# Mutations in a nanobody directed at an MpsC domain protein

A proline in a loop between helices is the landmark of this site on the Na+-translocating membrane potential-generating system MpsC domain-containing protein from unclassified Candidatus Arthromitus. Around it lie exposed backbone groups, a short stretch of strand and a partly hydrophobic helical surface. The binder was a 118-residue nanobody (VHH). All structures and effects on binding were predicted computationally, and none was measured.

Target sequence: MKHARQRNTRIAEELILLAYRYGAKDINLNIKNRESTTIIIIEASEINIEKSKLELINKLLNVPRCSEMEEYYWNLTGESDVDCELSLIGVMTDYVKVNLKNNILKIELYRNK

Starting nanobody: QVQLVESGGGLVQAGGSLRLSCAASGSNPPSSLKGWYRQAPGKERELVAAIASLRSIIYYADSVKGRFTISRDNAKNTVYLQMNSLKPEDTAVYYCAAKNKSKGDKYWGQGTQVTVSS

Modelled complex:
Amino acid sequence: MKHARQRNTRIAEELILLAYRYGAKDINLNIKNRESTTIIIIEASEINIEKSKLELINKLLNVPRCSEMEEYYWNLTGESDVDCELSLIGVMTDYVKVNLKNNILKIELYRNK
Amino acid sequence: QVQLVESGGGLVQAGGSLRLSCAASGSNPPSSLKGWYRQAPGKERELVAAIASLRSIIYYADSVKGRFTISRDNAKNTVYLQMNSLKPEDTAVYYCAAKNKSKGDKYWGQGTQVTVSS
């Protein structure tokens, strides 16, 4: 997998920026490297987000993985808006879980090696 | 479950054009990725073009860039592939596909033959 650590780092950065956009006070980021998959988990406290916006985030992250799109867009530099970045995370990941409970946002991403 | 029906294939002379259509019916997830694959005799199936359901995030294979255009009509739940400046190398069975974010879930149409004569 070309640039796997760099791609994991870029995904993590976008999740942190997302959390800050919605008012995160504390951010907890966990990257778990396993034999067949990488798991990226963000938890952000005191998130202030409308239900419709949370639903959109979930939909954008649920764009299915596509290795051809991942390779094409990885080679582009510096040009994405926020909604485009979430869909790009979608094409780079196999599974996603999005949960908001007690104003704590949790996003789990799974990238199979 | 998604059902996909392709149309628009046929025999065309080199330099010509065809427009493929893929109508989707049944349960259509909001975050699907739809695309066109092709398979020439003796070759593996390859992704030609793809479009995400929620944004205009579009992919084209290098071999078709500038000649093929993928588009989507949300009202008709239909994806199109406009194929211009066709070459004999474009001869293949073209398959419409839809992916959802889950393990191994791809849905395929039955395919439509495109034959480009010299």

Residues are numbered sequentially along each chain, without an antibody numbering scheme. Each candidate was built from and compared with the template, the best design at that point.

## L33H/S102P

In the binder's CDR1, Leu33 lay against target Pro64, Cys66 and Met69, while Ser102 in CDR3 only grazed target Tyr95. The L33H/S102P pair was flagged for a large predicted loss of affinity and was dropped. The candidate could not be placed reliably on the target. A polar histidine may have suited the nonpolar patch poorly, or proline may have distorted CDR3, but the two effects could not be separated.

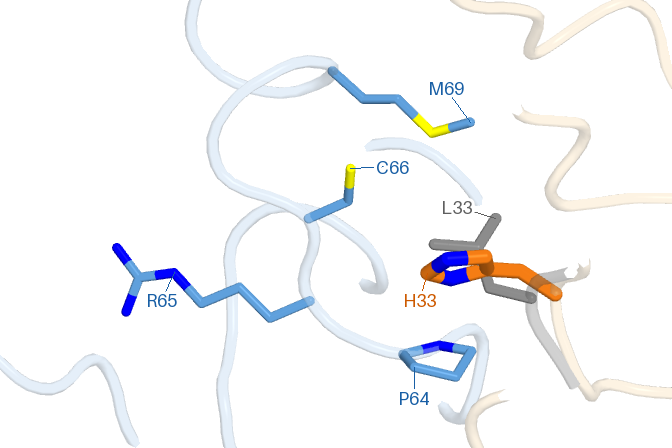
L33H beside target Pro64, Cys66 and Met69, with the old side chain in gray, the new one in orange and target residues in blue. Each close-up shows one of several predicted models, with close polar atoms joined by dashes; some don't hold up in repeat predictions, and the text doesn't count them.

## S31T/L33G

This candidate replaced the same leucine with glycine and changed Ser31, a CDR1 residue without a consistent target contact, to threonine. Its predicted affinity decreased sharply, and the template was kept. No dependable binding geometry emerged. Removing the side chain that covered target Pro64, Cys66 and Met69 was a plausible cause, although S31T may have contributed.

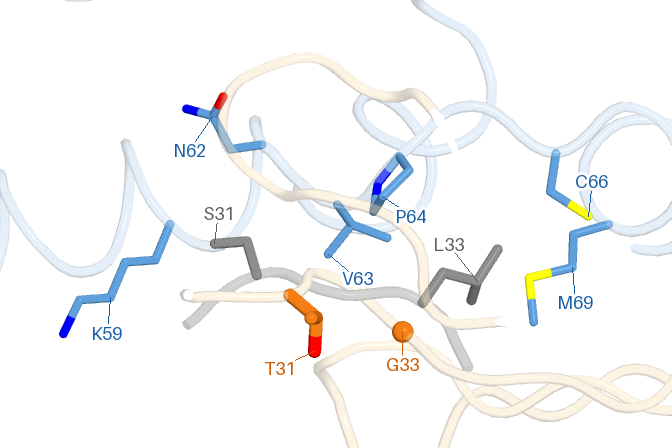
S31T/L33G overlaid on the template's pose, near target Lys59, Asn62, Pro64 and Met69.

## I57Q

Binder Ile57, in CDR2, sat among target Met69, Tyr73, Cys84 and Ser87. With I57Q, modelled binding fell far below that of the template, which stayed in place. The complex was too uncertain to assign contacts. Glutamine probably brought an amide into a largely nonpolar recess that offered little compensation for its lost hydration.

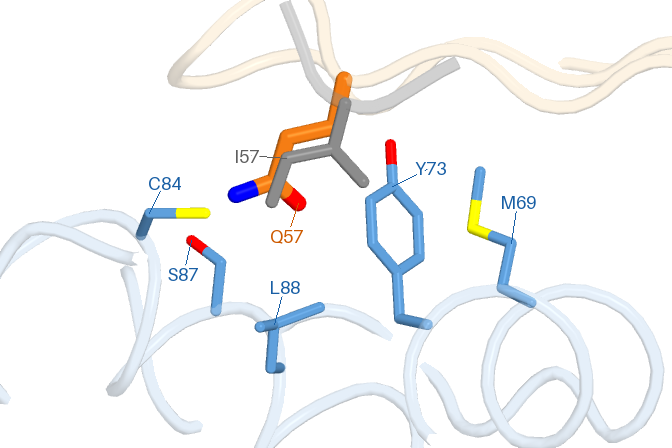
I57Q overlaid on the template's pose, among target Met69, Tyr73, Cys84 and Ser87.

## L33A

L33A alone shortened the binder side chain facing target Pro64, Cys66 and Met69 to a methyl group. It was flagged for a large loss of computed affinity and was discarded. No reliable complex was obtained. Because alanine is also nonpolar, the result suggested that this position needed leucine's reach as well as its hydrophobicity.

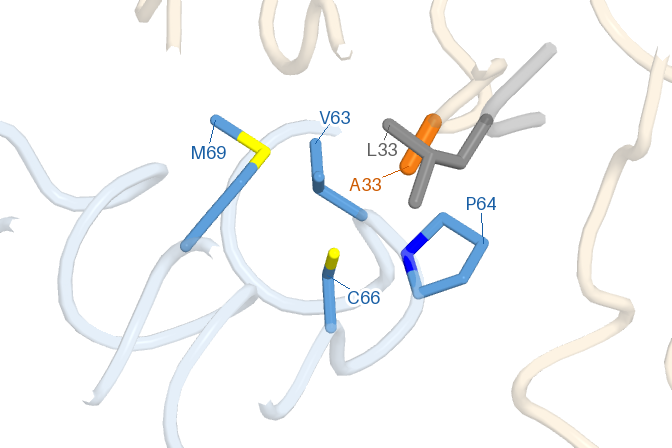
L33A with target Val63, Pro64, Cys66 and Met69.

## K101R

Lys101 in the binder's CDR3 hydrogen-bonded to the backbone of target Leu61, Val63, Gly90 and Thr93, and to the Thr93 side chain. It also lay against Asn62, Pro64 and the stretch from Thr93 to Val96. The K101R variant's predicted affinity decreased greatly, so lysine was retained. Its placement was uncertain despite the conserved charge. Lysine's compact ammonium group apparently fitted a cluster of oxygen atoms that the broad, flat guanidinium group could not.

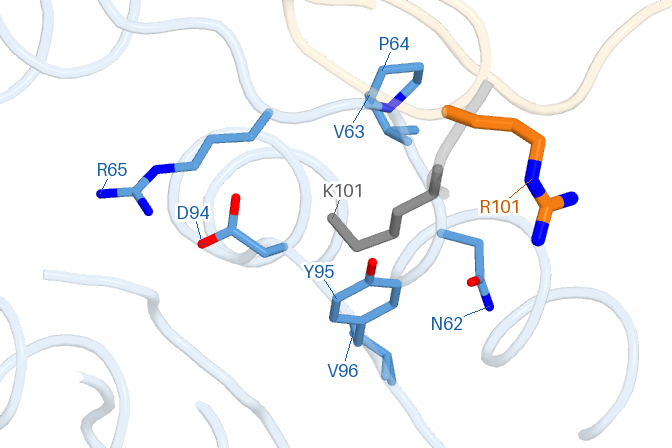
K101R near target Asn62, Val63, Pro64, Asp94 and Val96.

## K101H

K101H put an imidazole ring in place of the same lysine and its hydrogen bonds to the target backbone. Modelled binding was far weaker than the template's, and the mutation was dropped. Again, no trustworthy complex resulted. Histidine is shorter and mostly neutral, and probably could neither reach nor satisfy the same carbonyl groups.

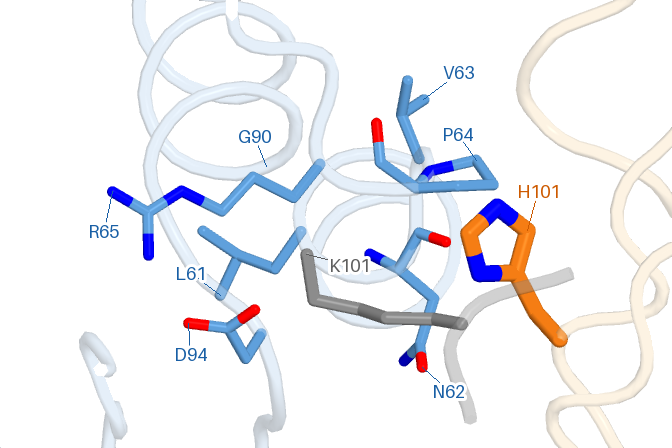
K101H overlaid on the template's pose, near target Leu61, Val63, Gly90 and Asp94.

## Y59F

Binder Tyr59 in CDR2 rested on target Glu68 and Met69, and Y59F removed its hydroxyl group. The mutation was flagged as making little difference to predicted affinity and was not adopted. Phenylalanine kept those contacts and added target Tyr72, while binder Lys101 lost its packing against Thr93. The ring therefore seemed sufficient without the hydroxyl.

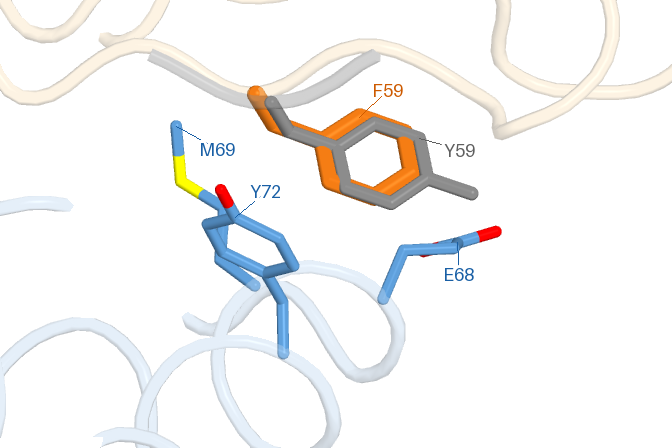
Y59F with target Glu68, Met69 and Tyr72.

## P30D/I57L

Binder Pro30 in CDR1 had no persistent target contact, whereas Ile57 touched target Met69, Tyr73, Cys84 and Ser87. The P30D/I57L variant's predicted affinity increased, and it became the template.

Asp30 formed a salt bridge with target Lys59. Leu57 kept Met69, Tyr73 and Ser87 but exchanged Cys84 for Leu88 and Val91. The gain may have come from the charge pair, from a better fit of leucine's differently branched side chain, or from both, as neither mutation was tested alone.

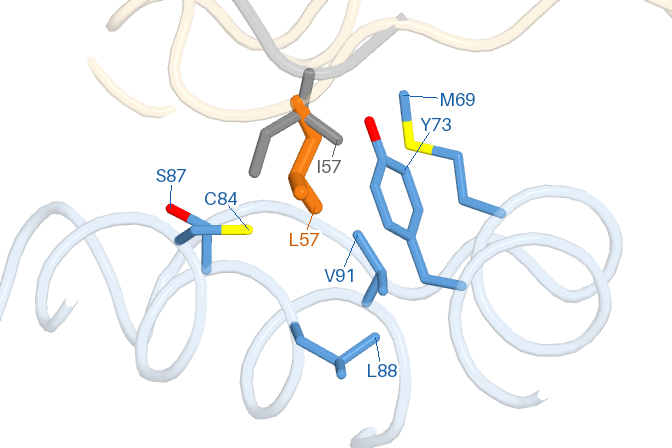
I57L among target Met69, Tyr73, Cys84, Ser87, Leu88 and Val91.

## A52I

Ala52 in the binder's CDR2 touched target Val63. With A52I, computed binding was level with that of the template, which was kept. Isoleucine also reached target Met69 and Ser87, and binder Arg55 gained contact with Leu60. However, the Asp30 salt bridge disappeared, and binder Ser31 and Leu33 lost contact with target Asn62 and Cys66, respectively. Gains in CDR2 may have been offset in CDR1.

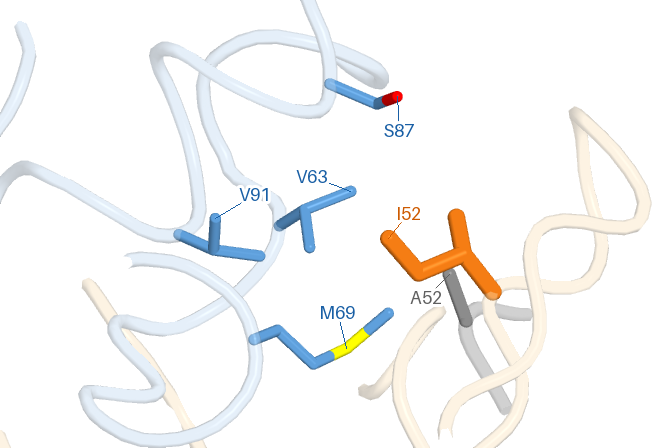
A52I with target Val63, Met69, Ser87 and Val91.

## A52V

A52V placed a smaller branched side chain at the same position over target Val63. It was flagged as roughly neutral for predicted affinity and was not carried forward. Valine added target Met69, and binder Arg55 again met Leu60, but the Asp30 salt bridge and the contact between binder Ser31 and target Asn62 were lost. This suggested a similar trade.

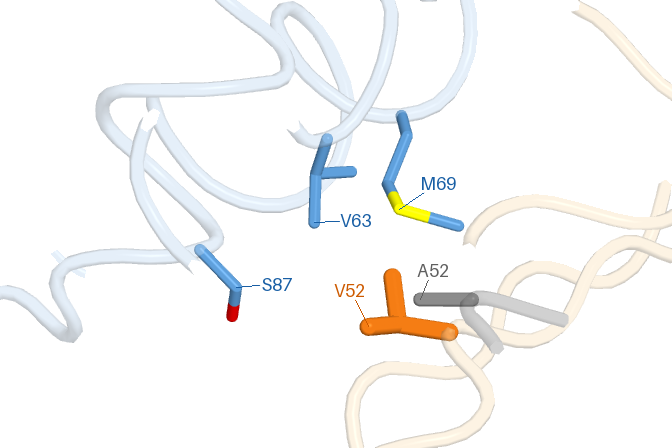
A52V with target Val63, Met69 and Ser87.

## I58L/K101R

Binder Ile58 in CDR2 hydrogen-bonded through its backbone to target Tyr73, and Lys101 still engaged the backbone of target Leu61, Val63, Gly90 and Thr93. The I58L/K101R variant's predicted affinity decreased steeply, and it was discarded. Its binding mode could not be established. K101R had produced a comparable loss alone and was the likelier cause, leaving the effect of I58L unknown.

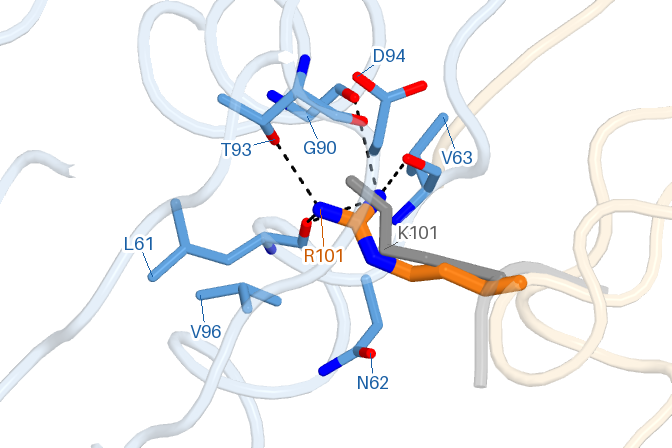
K101R among target Leu61, Val63, Gly90 and Thr93.

## R55S

Binder Arg55 in CDR2 had formed a salt bridge with target Asp83 in the starting design, but had no stable partner in the current template. R55S raised modelled binding, and the candidate became the new template. Ser55 hydrogen-bonded to target Ser87, and binder Ser31 gained a hydrogen bond to the backbone of target Lys59. A short polar group with a nearby partner probably served better than a long, mobile side chain without one.

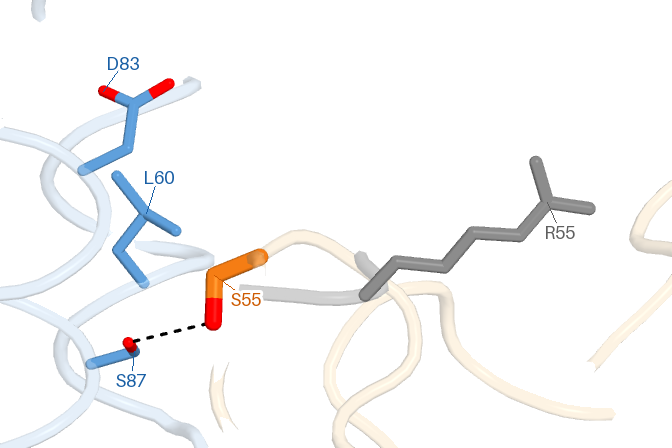
R55S with target Leu60, Asp83 and Ser87.

## L54I

The neighbouring CDR2 residue, Leu54, leaned on target Lys59. L54I was flagged for a predicted affinity gain and was carried forward. Isoleucine kept Lys59 and also contacted target Leu60, which leucine had touched in the starting design. Branching closer to the backbone may have fitted this helical surface better at no cost in hydrophobicity.

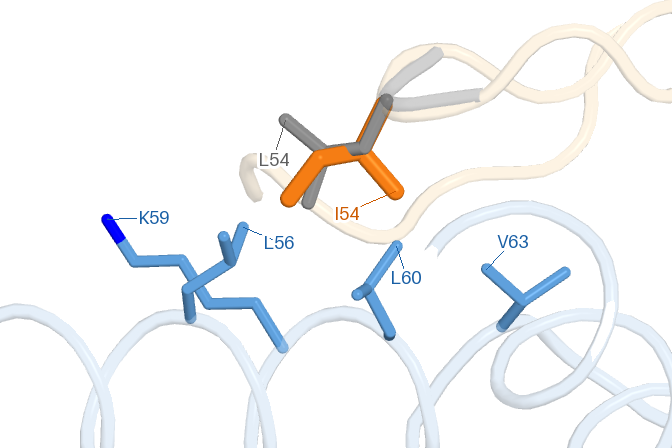
L54I beside target Leu56, Lys59, Leu60 and Val63.

## S32A/K106Y

Binder Ser32 in CDR1 only brushed target Pro64, and Lys106 in CDR3 made no lasting contact. The S32A/K106Y variant's predicted affinity was maintained, and the template was unchanged. Ala32 remained at the margin of Pro64, and Tyr106 found no partner. Both positions were probably too peripheral for these mutations to matter.

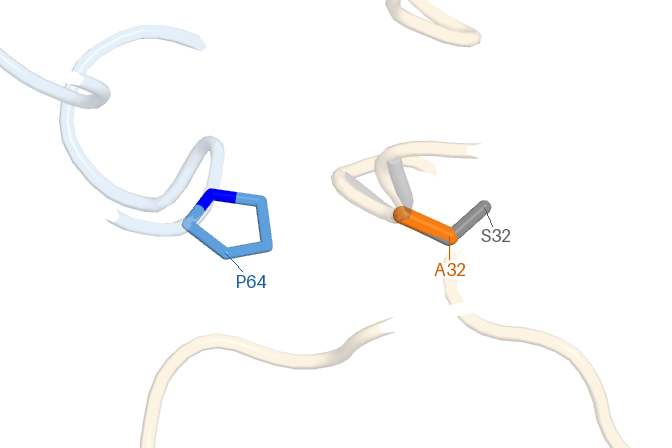
S32A beside target Pro64.

## A52I on the L54I/R55S template

A52I was tested again with the altered CDR2, in which Ala52 still touched target Val63. Computed binding was flat relative to the template, so alanine stayed. Isoleucine gained target Met69, but binder Leu57 lost that same residue, and Ser31 lost its hydrogen bond to target Lys59. Extra bulk again appeared only to redistribute contacts.

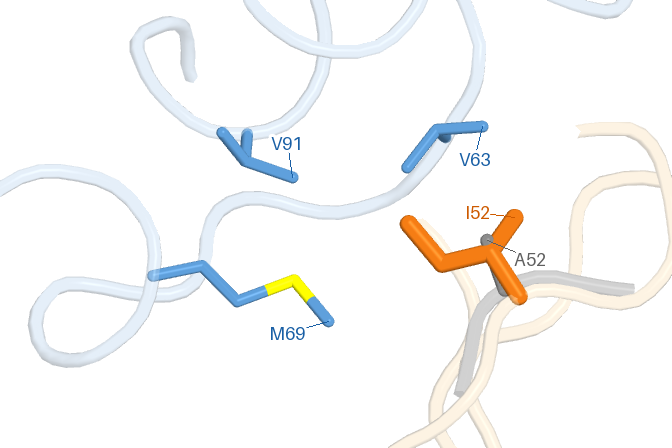
A52I with target Val63, Met69 and Val91.

## N100W

Asn100, next to Lys101 in the binder's CDR3, made only glancing contact with target Pro64. N100W was flagged for a gain in predicted affinity and entered the template. Tryptophan likewise only grazed Pro64. Elsewhere, binder Ser31 gained contact with target Val63, and binder Tyr59 lost contact with Tyr72. These changes did not clearly explain the gain, although an indirect effect on loop shape was possible.

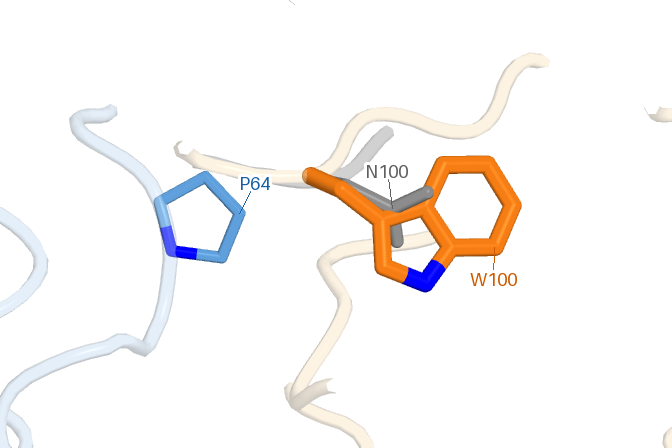
N100W beside target Pro64.

## L57F

Binder Leu57 occupied the recess formed by target Met69, Tyr73, Ser87 and Val91. With L57F, modelled binding was about equal to the template's, and leucine was kept. Phenylalanine additionally reached target Cys84 and Leu88, and binder Tyr59 regained Tyr72. The recess seemed to accept several hydrophobic shapes without rewarding the larger ring.

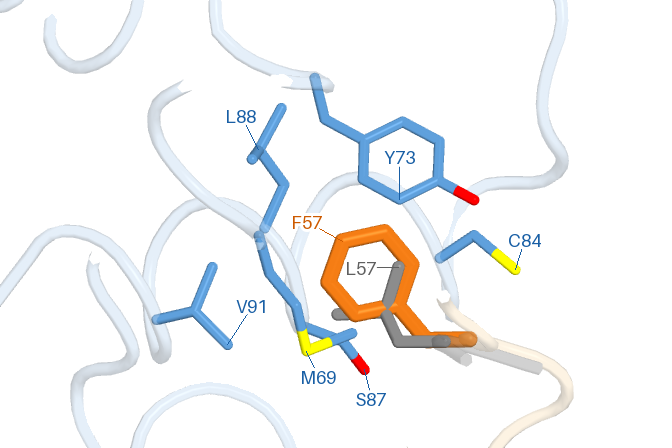
L57F among target Met69, Tyr73, Cys84, Ser87, Leu88 and Val91.

## Final design and preferences of the site

The best design carried P30D/L54I/R55S/I57L/N100W. Its predicted binding was far better than that of the starting nanobody, and its interface was modelled with confidence.

Final sequence: QVQLVESGGGLVQAGGSLRLSCAASGSNPDSSLKGWYRQAPGKERELVAAIASISSLIYYADSVKGRFTISRDNAKNTVYLQMNSLKPEDTAVYYCAAKWKSKGDKYWGQGTQVTVSS

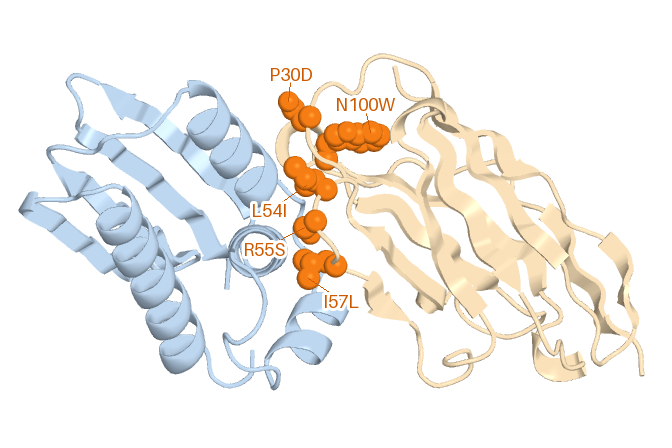
The final complex, with the target in pale blue, the binder in pale orange and side chains that differ from the start as orange spheres.

The predictions favored an interface built on binder positions 101, 33 and 57. Position 101 called for lysine, hydrogen-bonded to the backbone of target Leu61, Val63, Gly90 and Thr93. Position 33 favored leucine over target Pro64, Cys66 and Met69. Position 57 needed a substantial hydrophobic side chain near target Met69 and Tyr73, with leucine, isoleucine and phenylalanine all accommodated.

Around this core, the predictions favored isoleucine at 54 against target Lys59 and Leu60, serine at 55 paired with target Ser87, and, for unclear reasons, tryptophan at 100. Either tyrosine or phenylalanine served at 59. The value of Asp30 remained uncertain, since it was never tested alone and its salt bridge was absent from the final interface. Enlarging position 52 brought no predicted benefit. The changes to avoid were arginine or histidine at 101, a polar amide at 57, and a smaller or possibly a more polar side chain at 33.